Biochemist: An arginine sits on a helix at the site on our target, the putative Se/S carrier protein-like domain-containing protein from Bacillota.

The target reads: MCFYVSSVTNAMRGKAVLEQNRICSYISRSTDDTIKNGCGYCLLVTSDFEKAEALLRSVGIRIRGSKQMNDAL

The starting antibody Fv reads: VH: QVQLQQSGPELVRPGVSVKISCKGSGYTFSGYDMHWVKQSHAESLEWIGVIMIAFGKANYNQKFKDKATMTVDISSSTAYLELARLTSEDSAIYYCARGGESNDYIAYWGQGTLVTVSS VL: DIVMTQTPKFLLVSAGDKVTITCKASQSVSDELTWYQQKPGQSPKLLIYYADERAAGVPDRFTGSGYGTDFTFTISTVQAEDLAVYFCQQSADFPPTFGGGTKVEIK

Predicted complex (target, then binder):
Amino acid sequence: MCFYVSSVTNAMRGKAVLEQNRICSYISRSTDDTIKNGCGYCLLVTSDFEKAEALLRSVGIRIRGSKQMNDAL
Amino acid sequence: QVQLQQSGPELVRPGVSVKISCKGSGYTFSGYDMHWVKQSHAESLEWIGVIMIAFGKANYNQKFKDKATMTVDISSSTAYLELARLTSEDSAIYYCARGGESNDYIAYWGQGTLVTVSS
Amino acid sequence: DIVMTQTPKFLLVSAGDKVTITCKASQSVSDELTWYQQKPGQSPKLLIYYADERAAGVPDRFTGSGYGTDFTFTISTVQAEDLAVYFCQQSADFPPTFGGGTKVEIK
Repeated sequence: MCFYVSSVTNAMRGKAVLEQNRICSYISRSTDDTIKNGCGYCLLVTSDFEKAEALLRSVGIRIRGSKQMNDAL
Repeated sequence: QVQLQQSGPELVRPGVSVKISCKGSGYTFSGYDMHWVKQSHAESLEWIGVIMIAFGKANYNQKFKDKATMTVDISSSTAYLELARLTSEDSAIYYCARGGESNDYIAYWGQGTLVTVSS
Repeated sequence: DIVMTQTPKFLLVSAGDKVTITCKASQSVSDELTWYQQKPGQSPKLLIYYADERAAGVPDRFTGSGYGTDFTFTISTVQAEDLAVYFCQQSADFPPTFGGGTKVEIK
């Protein structure tokens, strides 16, 4: 699951709170049209999606959108 | 009631280090990120970095990574900025600044600490 | 780094005039654009975040708009106490960067 954020500080904060709660995550630059007209960040969460979203919102992280990601194998 | 009280002005010689303090009150200190900003003159603001106090993680602007060290003491609700090997280029007002509720903007600023590096 | 180009650099206006300040980003910052006011001898003060959200206690004569690269800050009817330098800041890309500021003087 990809959680889109438009702020680099929110991406870094999101990764930190998820890791503190034992949820694995990665930050990448977004190439999806969900973040209109430019660069943003995908906070990629590999498990526990509902818990992850709740944690991110609990620390004030502004989520712009989300997308279920399929592995490109 | 959010207040950020910084330490007083510093007049120092080139080559020394200075450590600026910033005491936060009127809020839960570890609940918000602390930013540091340099103002060299009226029209020049530069972001030094942010320390995510709850997570013990600091992120520095590349321009300042060999100049600045950000630390915190949660028990005293105080953030610190250390500036190493000062030159005249480091003469500026330095602000601590608390993030807003989402921490991707600055909501409250300290009063500033003037650092003057004289030869 | 994202360059924030702020115009004009200086405005001399009369009380009651409309003030318009523009910030242009060198690449899209979406709505991650903040406006600050710095009165003489004071630290900066938050006015507007997320391009158009007025901070608590900020008078409604201060407004912001824009998305992506082009942002506008407006004082609808400038007051004598609005004499200050105004800054925009982006927080979309690392490192966050400020505009060069706009000095507003009241004649």

Numbering is sequential along each chain; H: and L: mark heavy and light chains, and target residues go unprefixed.

Structural biologist: Every structure here, and every verdict on binding, is computed rather than measured. Each variant is built on the incumbent, the best design so far, and compared with it.

Biochemist: What does H:D104N + L:Y50K do?

Structural biologist: The starting Fv has no reliable placement, so its contacts are unknown. This pair is expected to reduce affinity. It adds net positive charge, but no structural explanation is available.

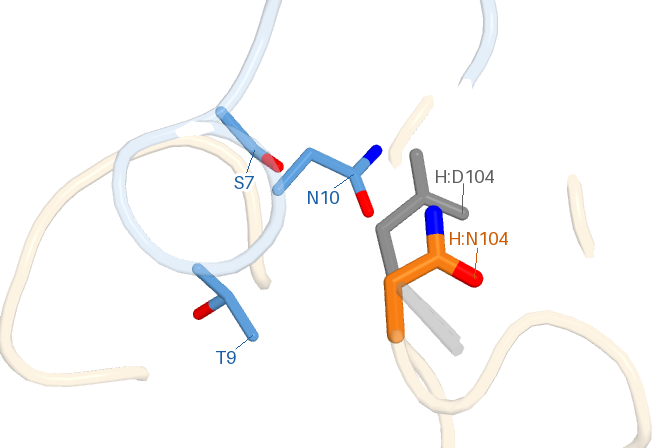
H:D104N beside Ser7, Thr9 and Asn10, with the old side chain gray, the new orange and target residues blue. In every panel, a dashed line is a polar contact in that particular model; only those that persist from model to model count as bonds in the text.

Biochemist: And L:S28G + L:S30D, replacing two light-chain serines?

Structural biologist: Predicted affinity holds about level with the added flexibility and charge. The incumbent stays.

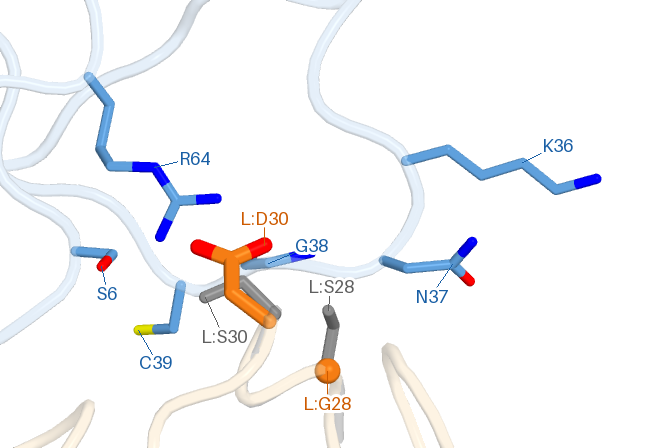
L:S28G + L:S30D with Ser6, Cys39 and Arg64.

Biochemist: H:F55V + L:E32F removes one aromatic ring and adds another. The result?

Structural biologist: That exchange is expected to reduce affinity, and either mutation could be responsible.

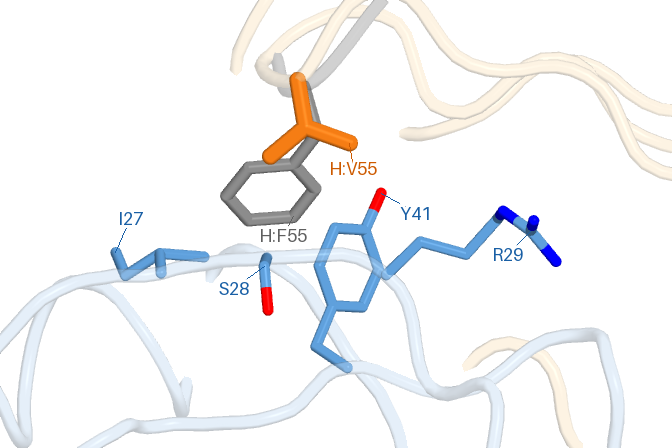
H:F55V with Ile27, Arg29 and Tyr41, the old binder overlaid on the new pose.

Biochemist: What about two tyrosines, H:F55Y + L:S91Y?

Structural biologist: Reduced affinity is expected. Both add bulk, though I cannot locate a clash without a trustworthy pose.

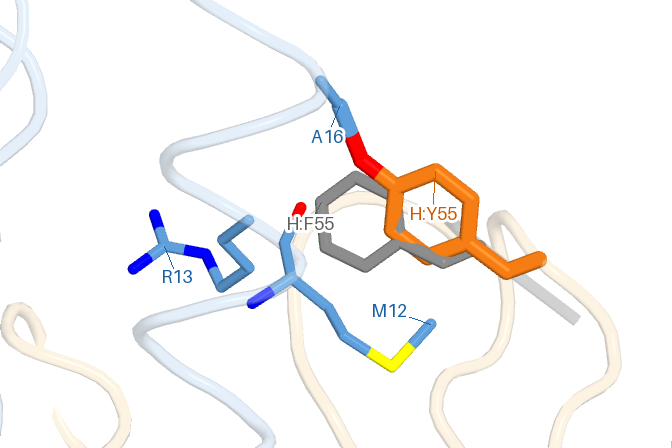
H:F55Y with Met12, Arg13 and Ala16, the old binder overlaid on the new pose.

Biochemist: And H:M52L + L:S91Y?

Structural biologist: It too is expected to reduce affinity. The shared L:S91Y is a suspect, but is not isolated.

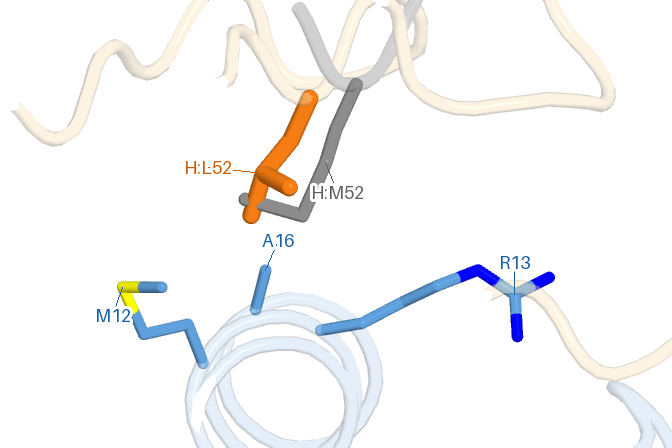
H:M52L with Met12, Arg13 and Ala16.

Biochemist: How does H:N103H + L:A92I fare, in each chain's third binding loop?

Structural biologist: It is expected to enhance affinity, and becomes the incumbent. Now there is a credible pose: H:His103 rests against the helical Arg13 and hydrogen-bonds to Val59's backbone, while L:Ile92 makes a backbone-to-backbone hydrogen bond with Val8. Branched isoleucine may favor the extended shape that bond needs, though either mutation could drive the gain.

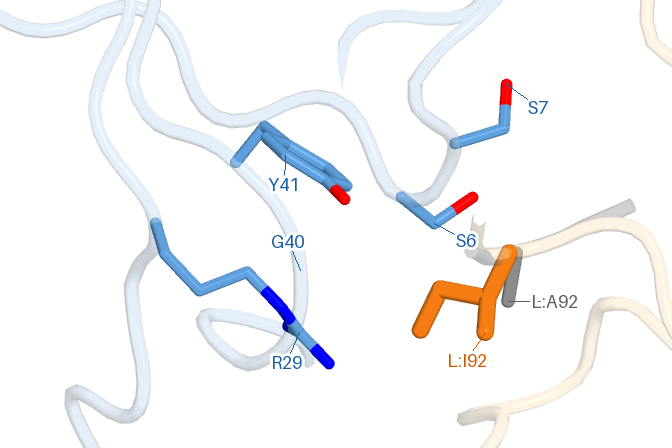
L:A92I with Arg29, Gly40 and Tyr41.

Biochemist: From there, H:S102L + H:D104S?

Structural biologist: H:Ser102's backbone bonds to Asn10; H:Asp104 contacts Thr9 and hydrogen-bonds to Ser7 and Asn10. Expected affinity hardly moves, so neither mutation is kept. Leucine retains the backbone bond, the new serine only grazes those three residues, and L:Glu32 loses its salt bridge to Arg62. The aspartate's bonds seem dispensable, unless leucine compensates.

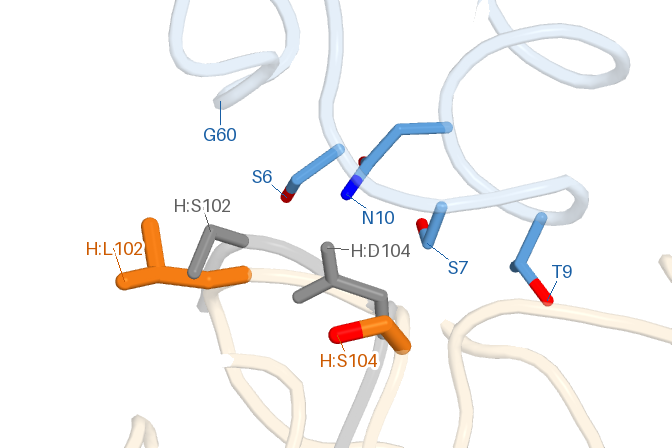
H:S102L + H:D104S with Ser7, Thr9 and Asn10.

Biochemist: What of H:D104N + L:Y50S?

Structural biologist: H:Asp104 holds Ser7 and Asn10, and L:Tyr50 lies against Arg62. The variant is expected to reduce affinity, and its placement becomes uncertain. Serine probably cannot replace a ring's broad contact with arginine, but the asparagine may also cost something.

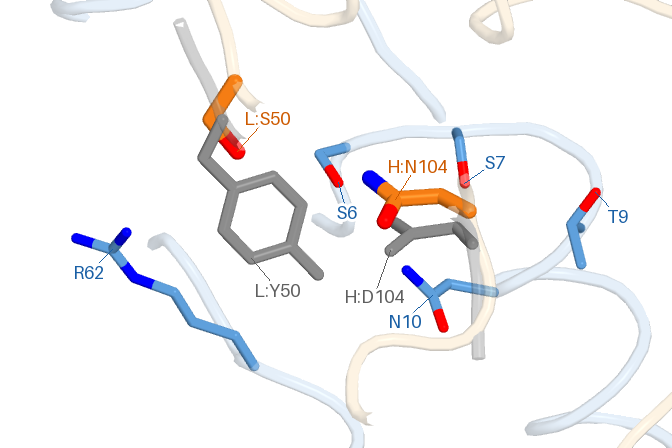
H:D104N + L:Y50S with Ser7, Asn10 and Arg62.

Biochemist: And L:S30Y + L:F94L?

Structural biologist: L:Ser30 brushes Ser6, Cys39 and Arg64; L:Phe94 covers Val8 and Met12. The prediction is reduced affinity. Yet tyrosine settles on Gly38, Cys39 and Gly40, and leucine keeps both of phenylalanine's partners, so the contacts leave this unexplained.

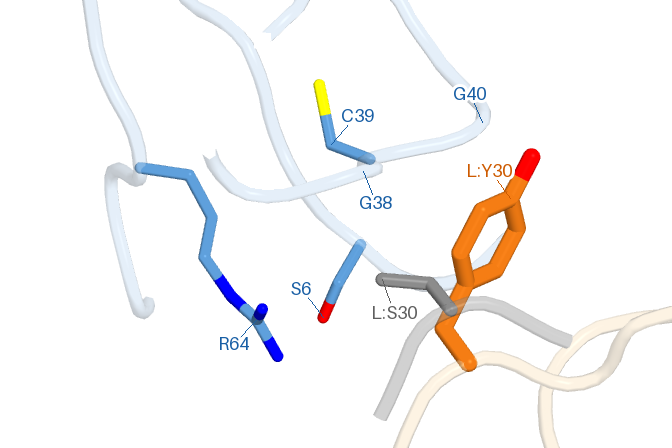
L:S30Y with Gly38, Cys39 and Gly40.

Biochemist: What happens with L:E32M + L:F94H?

Structural biologist: L:Glu32 hydrogen-bonds to Ser6, touches Ser7 and pairs with Arg62; L:Phe94 meets Val8 and Met12. Together the mutations are expected to enhance affinity, and both carry forward. Methionine leans on Ser6, while histidine contacts Val8 and hydrogen-bonds to Thr9. A polar ring may suit that threonine, helping offset Arg62's lost salt bridges to L:Glu32 and L:Asp31 and looser packing by H:Asp104.

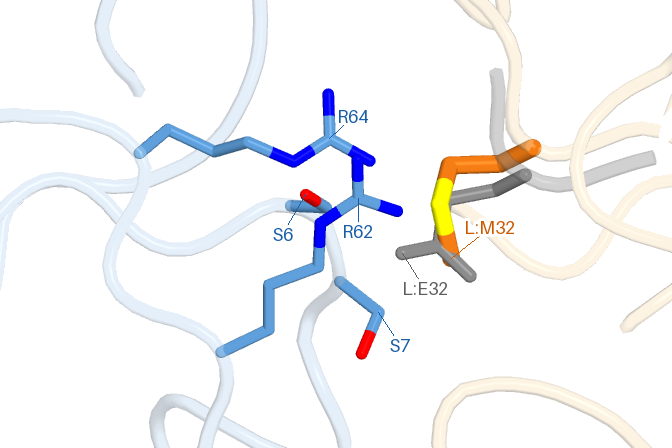
L:E32M with Ser6, Ser7 and Arg62.

Biochemist: How about H:D33S + H:D104N?

Structural biologist: H:Asp33 forms a salt bridge with Arg13, and H:Asp104 bonds to Ser7 and Asn10. Neutralizing both is expected to reduce affinity sharply, leaving no dependable pose. Arg13 plausibly needs its countercharge, although H:D104N may share the blame.

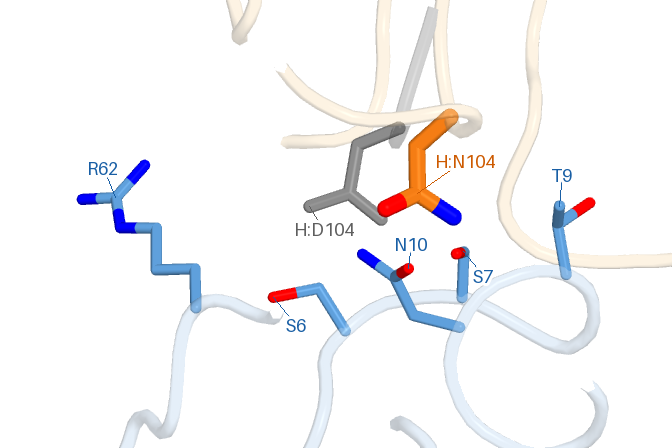
H:D104N with Ser7, Asn10 and Arg62, the variant overlaid on the earlier design's pose.

Biochemist: And H:H103Q + L:D52S?

Structural biologist: H:His103 touches Arg13 and Gly60, hydrogen-bonding to Arg13 and Val59's backbone; L:Asp52 has no lasting contact. Affinity is expected to stay similar, and the incumbent stands. Glutamine keeps only the Arg13 packing and serine remains unengaged, suggesting that histidine's hydrogen bonds are not essential.

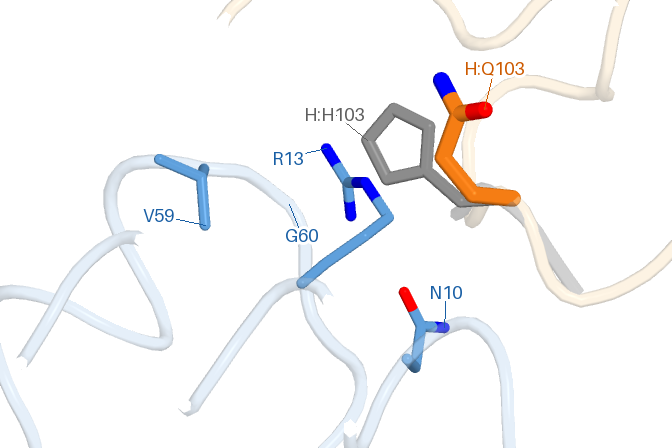
H:H103Q with Arg13, Val59 and Gly60.

Biochemist: What about L:I92L + L:H94F?

Structural biologist: L:Ile92 bonds to Val8's backbone and touches Gly40; L:His94 engages Val8 and Thr9. A large reduction in affinity is expected, and the Fv cannot be placed reliably. Phenylalanine cannot make histidine's hydrogen bond, but an earlier incumbent accommodates it, so leucine's different branching may matter too.

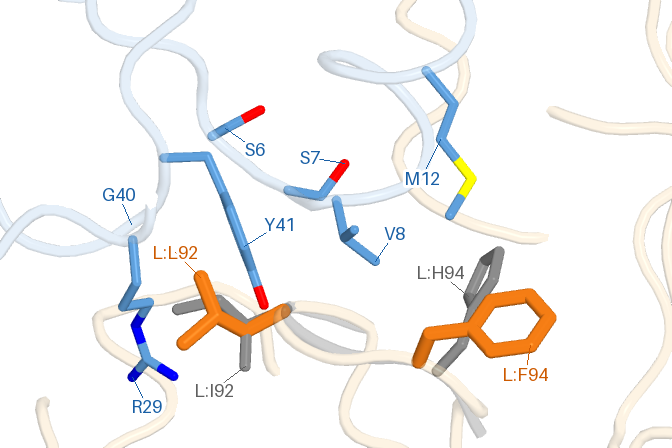
L:I92L + L:H94F with Val8, Met12 and Gly40.

Biochemist: And the triple H:F55S + L:S30E + L:I92D?

Structural biologist: H:Phe55 spans Arg13, Ala16, Val17 and Gln20 along the helix, L:Ser30 meets Cys39, and L:Ile92 adjoins Val8 and Gly40. This is expected to reduce affinity greatly. No clear pose survives, perhaps because two hydrophobic contacts turn polar at once.

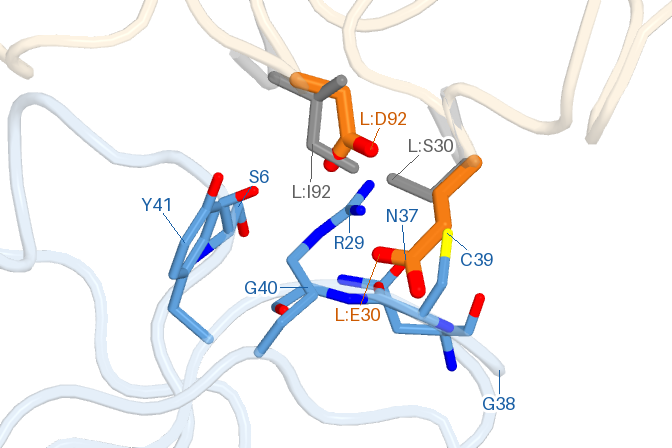
L:S30E + L:I92D with Arg29, Cys39 and Gly40, the variant overlaid on the earlier design's pose.

Biochemist: What comes of H:A58T + L:V29I?

Structural biologist: Neither old residue steadily touches the target. The pair is expected to enhance affinity and joins the incumbent. The replacements make no steady contact either, but L:Met32 now reaches Ser7. They may shape the loops indirectly.

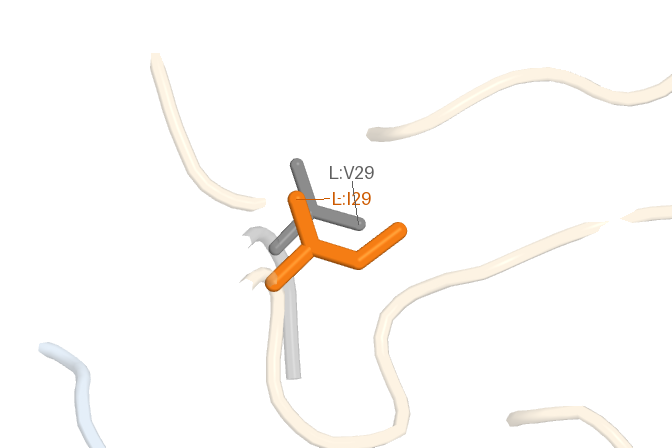
L:V29I, with no target residue near enough to draw.

Biochemist: Then H:K57L + H:S102N + L:S30G?

Structural biologist: H:Lys57 skims Ala16, H:Ser102's backbone bonds to Asn10, and L:Ser30 grazes Cys39 and Arg64. Enhanced affinity is expected, so all three are kept. Asparagine preserves the backbone bond and reaches Arg62; leucine brushes Met12 and Ala16, and glycine brushes Cys39. H:Phe55 gains Val59, while H:His103 loses its hydrogen bond to Arg13. Extra packing may help, as may removing a lysine from an interface rich in target arginines.

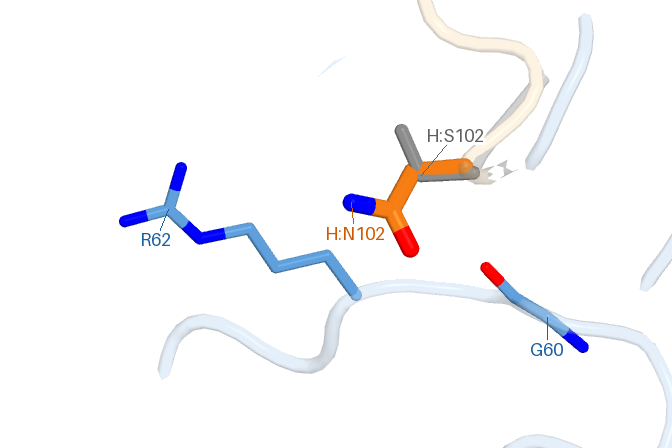
H:S102N with Gly60 and Arg62.

Biochemist: How does H:N59A + H:E101P compare?

Structural biologist: H:Asn59 lightly touches Met12, as H:Glu101 does Gly60. Predicted affinity is essentially unchanged, and neither mutation is adopted. Alanine loses contact and proline still skims Gly60, so both positions look peripheral.

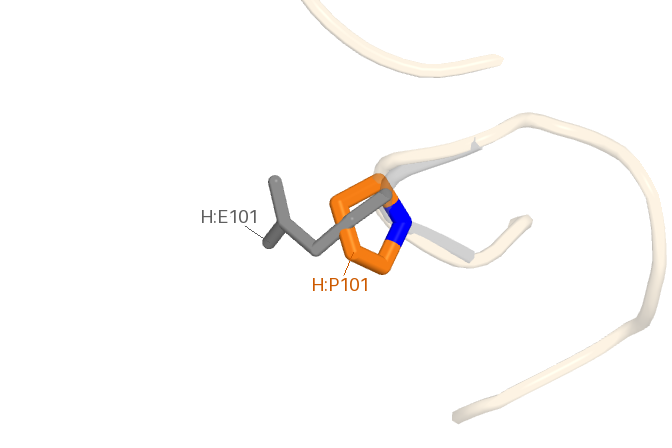
H:E101P, with no target residue within drawing range.

Biochemist: And H:L57T + L:Y50Q?

Structural biologist: H:Leu57 brushes Met12 and Ala16, and L:Tyr50 lies against Arg62. Replacing them is expected to reduce affinity. Threonine disengages, while glutamine contacts and hydrogen-bonds to Arg62. H:Asp104 gains a salt bridge there and H:Asn59 settles against Met12, but H:Phe55 loses Val59, H:Asn102 loses Arg62 and L:Met32 loses Ser7. The new polar bonds apparently do not repay the lost packing.

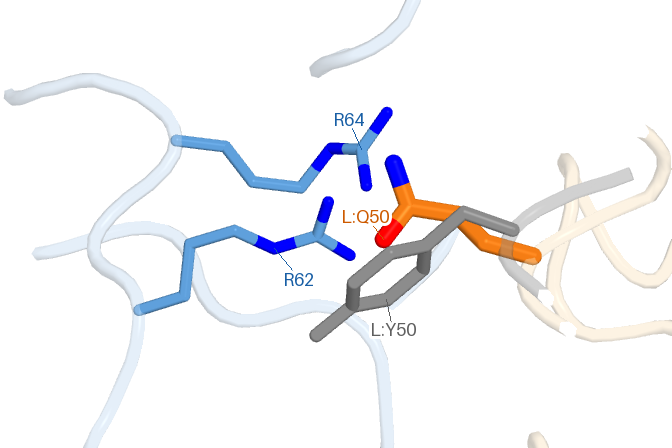
L:Y50Q with Arg62 and Arg64.

Biochemist: Which design is best overall?

Structural biologist: The one carrying H:K57L + H:A58T + H:S102N + H:N103H + L:V29I + L:S30G + L:E32M + L:A92I + L:F94H. That set is expected to enhance affinity greatly over the start, with a confidently modelled interface.

Its sequence is: VH: QVQLQQSGPELVRPGVSVKISCKGSGYTFSGYDMHWVKQSHAESLEWIGVIMIAFGLTNYNQKFKDKATMTVDISSSTAYLELARLTSEDSAIYYCARGGENHDYIAYWGQGTLVTVSS VL: DIVMTQTPKFLLVSAGDKVTITCKASQSIGDMLTWYQQKPGQSPKLLIYYADERAAGVPDRFTGSGYGTDFTFTISTVQAEDLAVYFCQQSIDHPPTFGGGTKVEIK

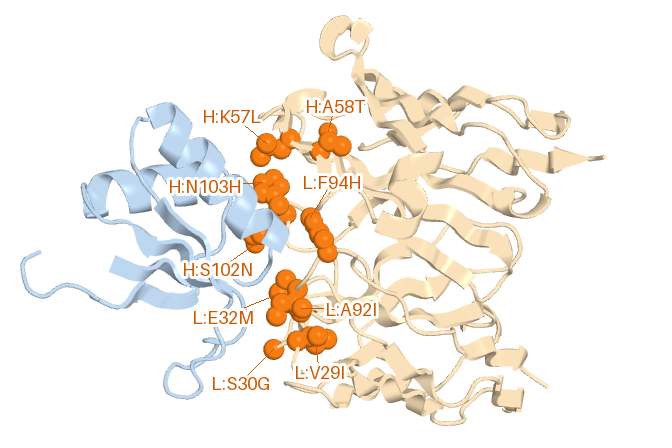
The whole final complex, target pale blue and binder pale orange, with side chains that differ from the start as orange spheres.

Biochemist: So what does this target want?

Structural biologist: The predictions favor acids facing its arginines: H:Asp33 for Arg13, L:Glu53 for Arg62, L:Asp31 for Arg64, and L:Asp93 for Arg29, with a hydrogen bond to Tyr41. Of these, only H:Asp33 is probed by a mutation. They also favor hydrophobic H:Met52 and H:Phe55 along the helix, aromatic L:Tyr50 against Arg62, and, from Ser6 to Thr9, neutral L:Met32, branched L:Ile92 and hydrogen-bonding L:His94. H:Asn102, H:His103 and H:Asp104 engage Ser7, Asn10, Arg13 and Arg62, with some apparent latitude in side chain.

The predictions argue against neutralizing H:Asp33, shrinking H:Phe55 or L:Tyr50, swapping L:Ile92 for leucine or aspartate, and introducing H:D104N or L:S91Y. Since every variant combines mutations, each single-position preference remains an inference.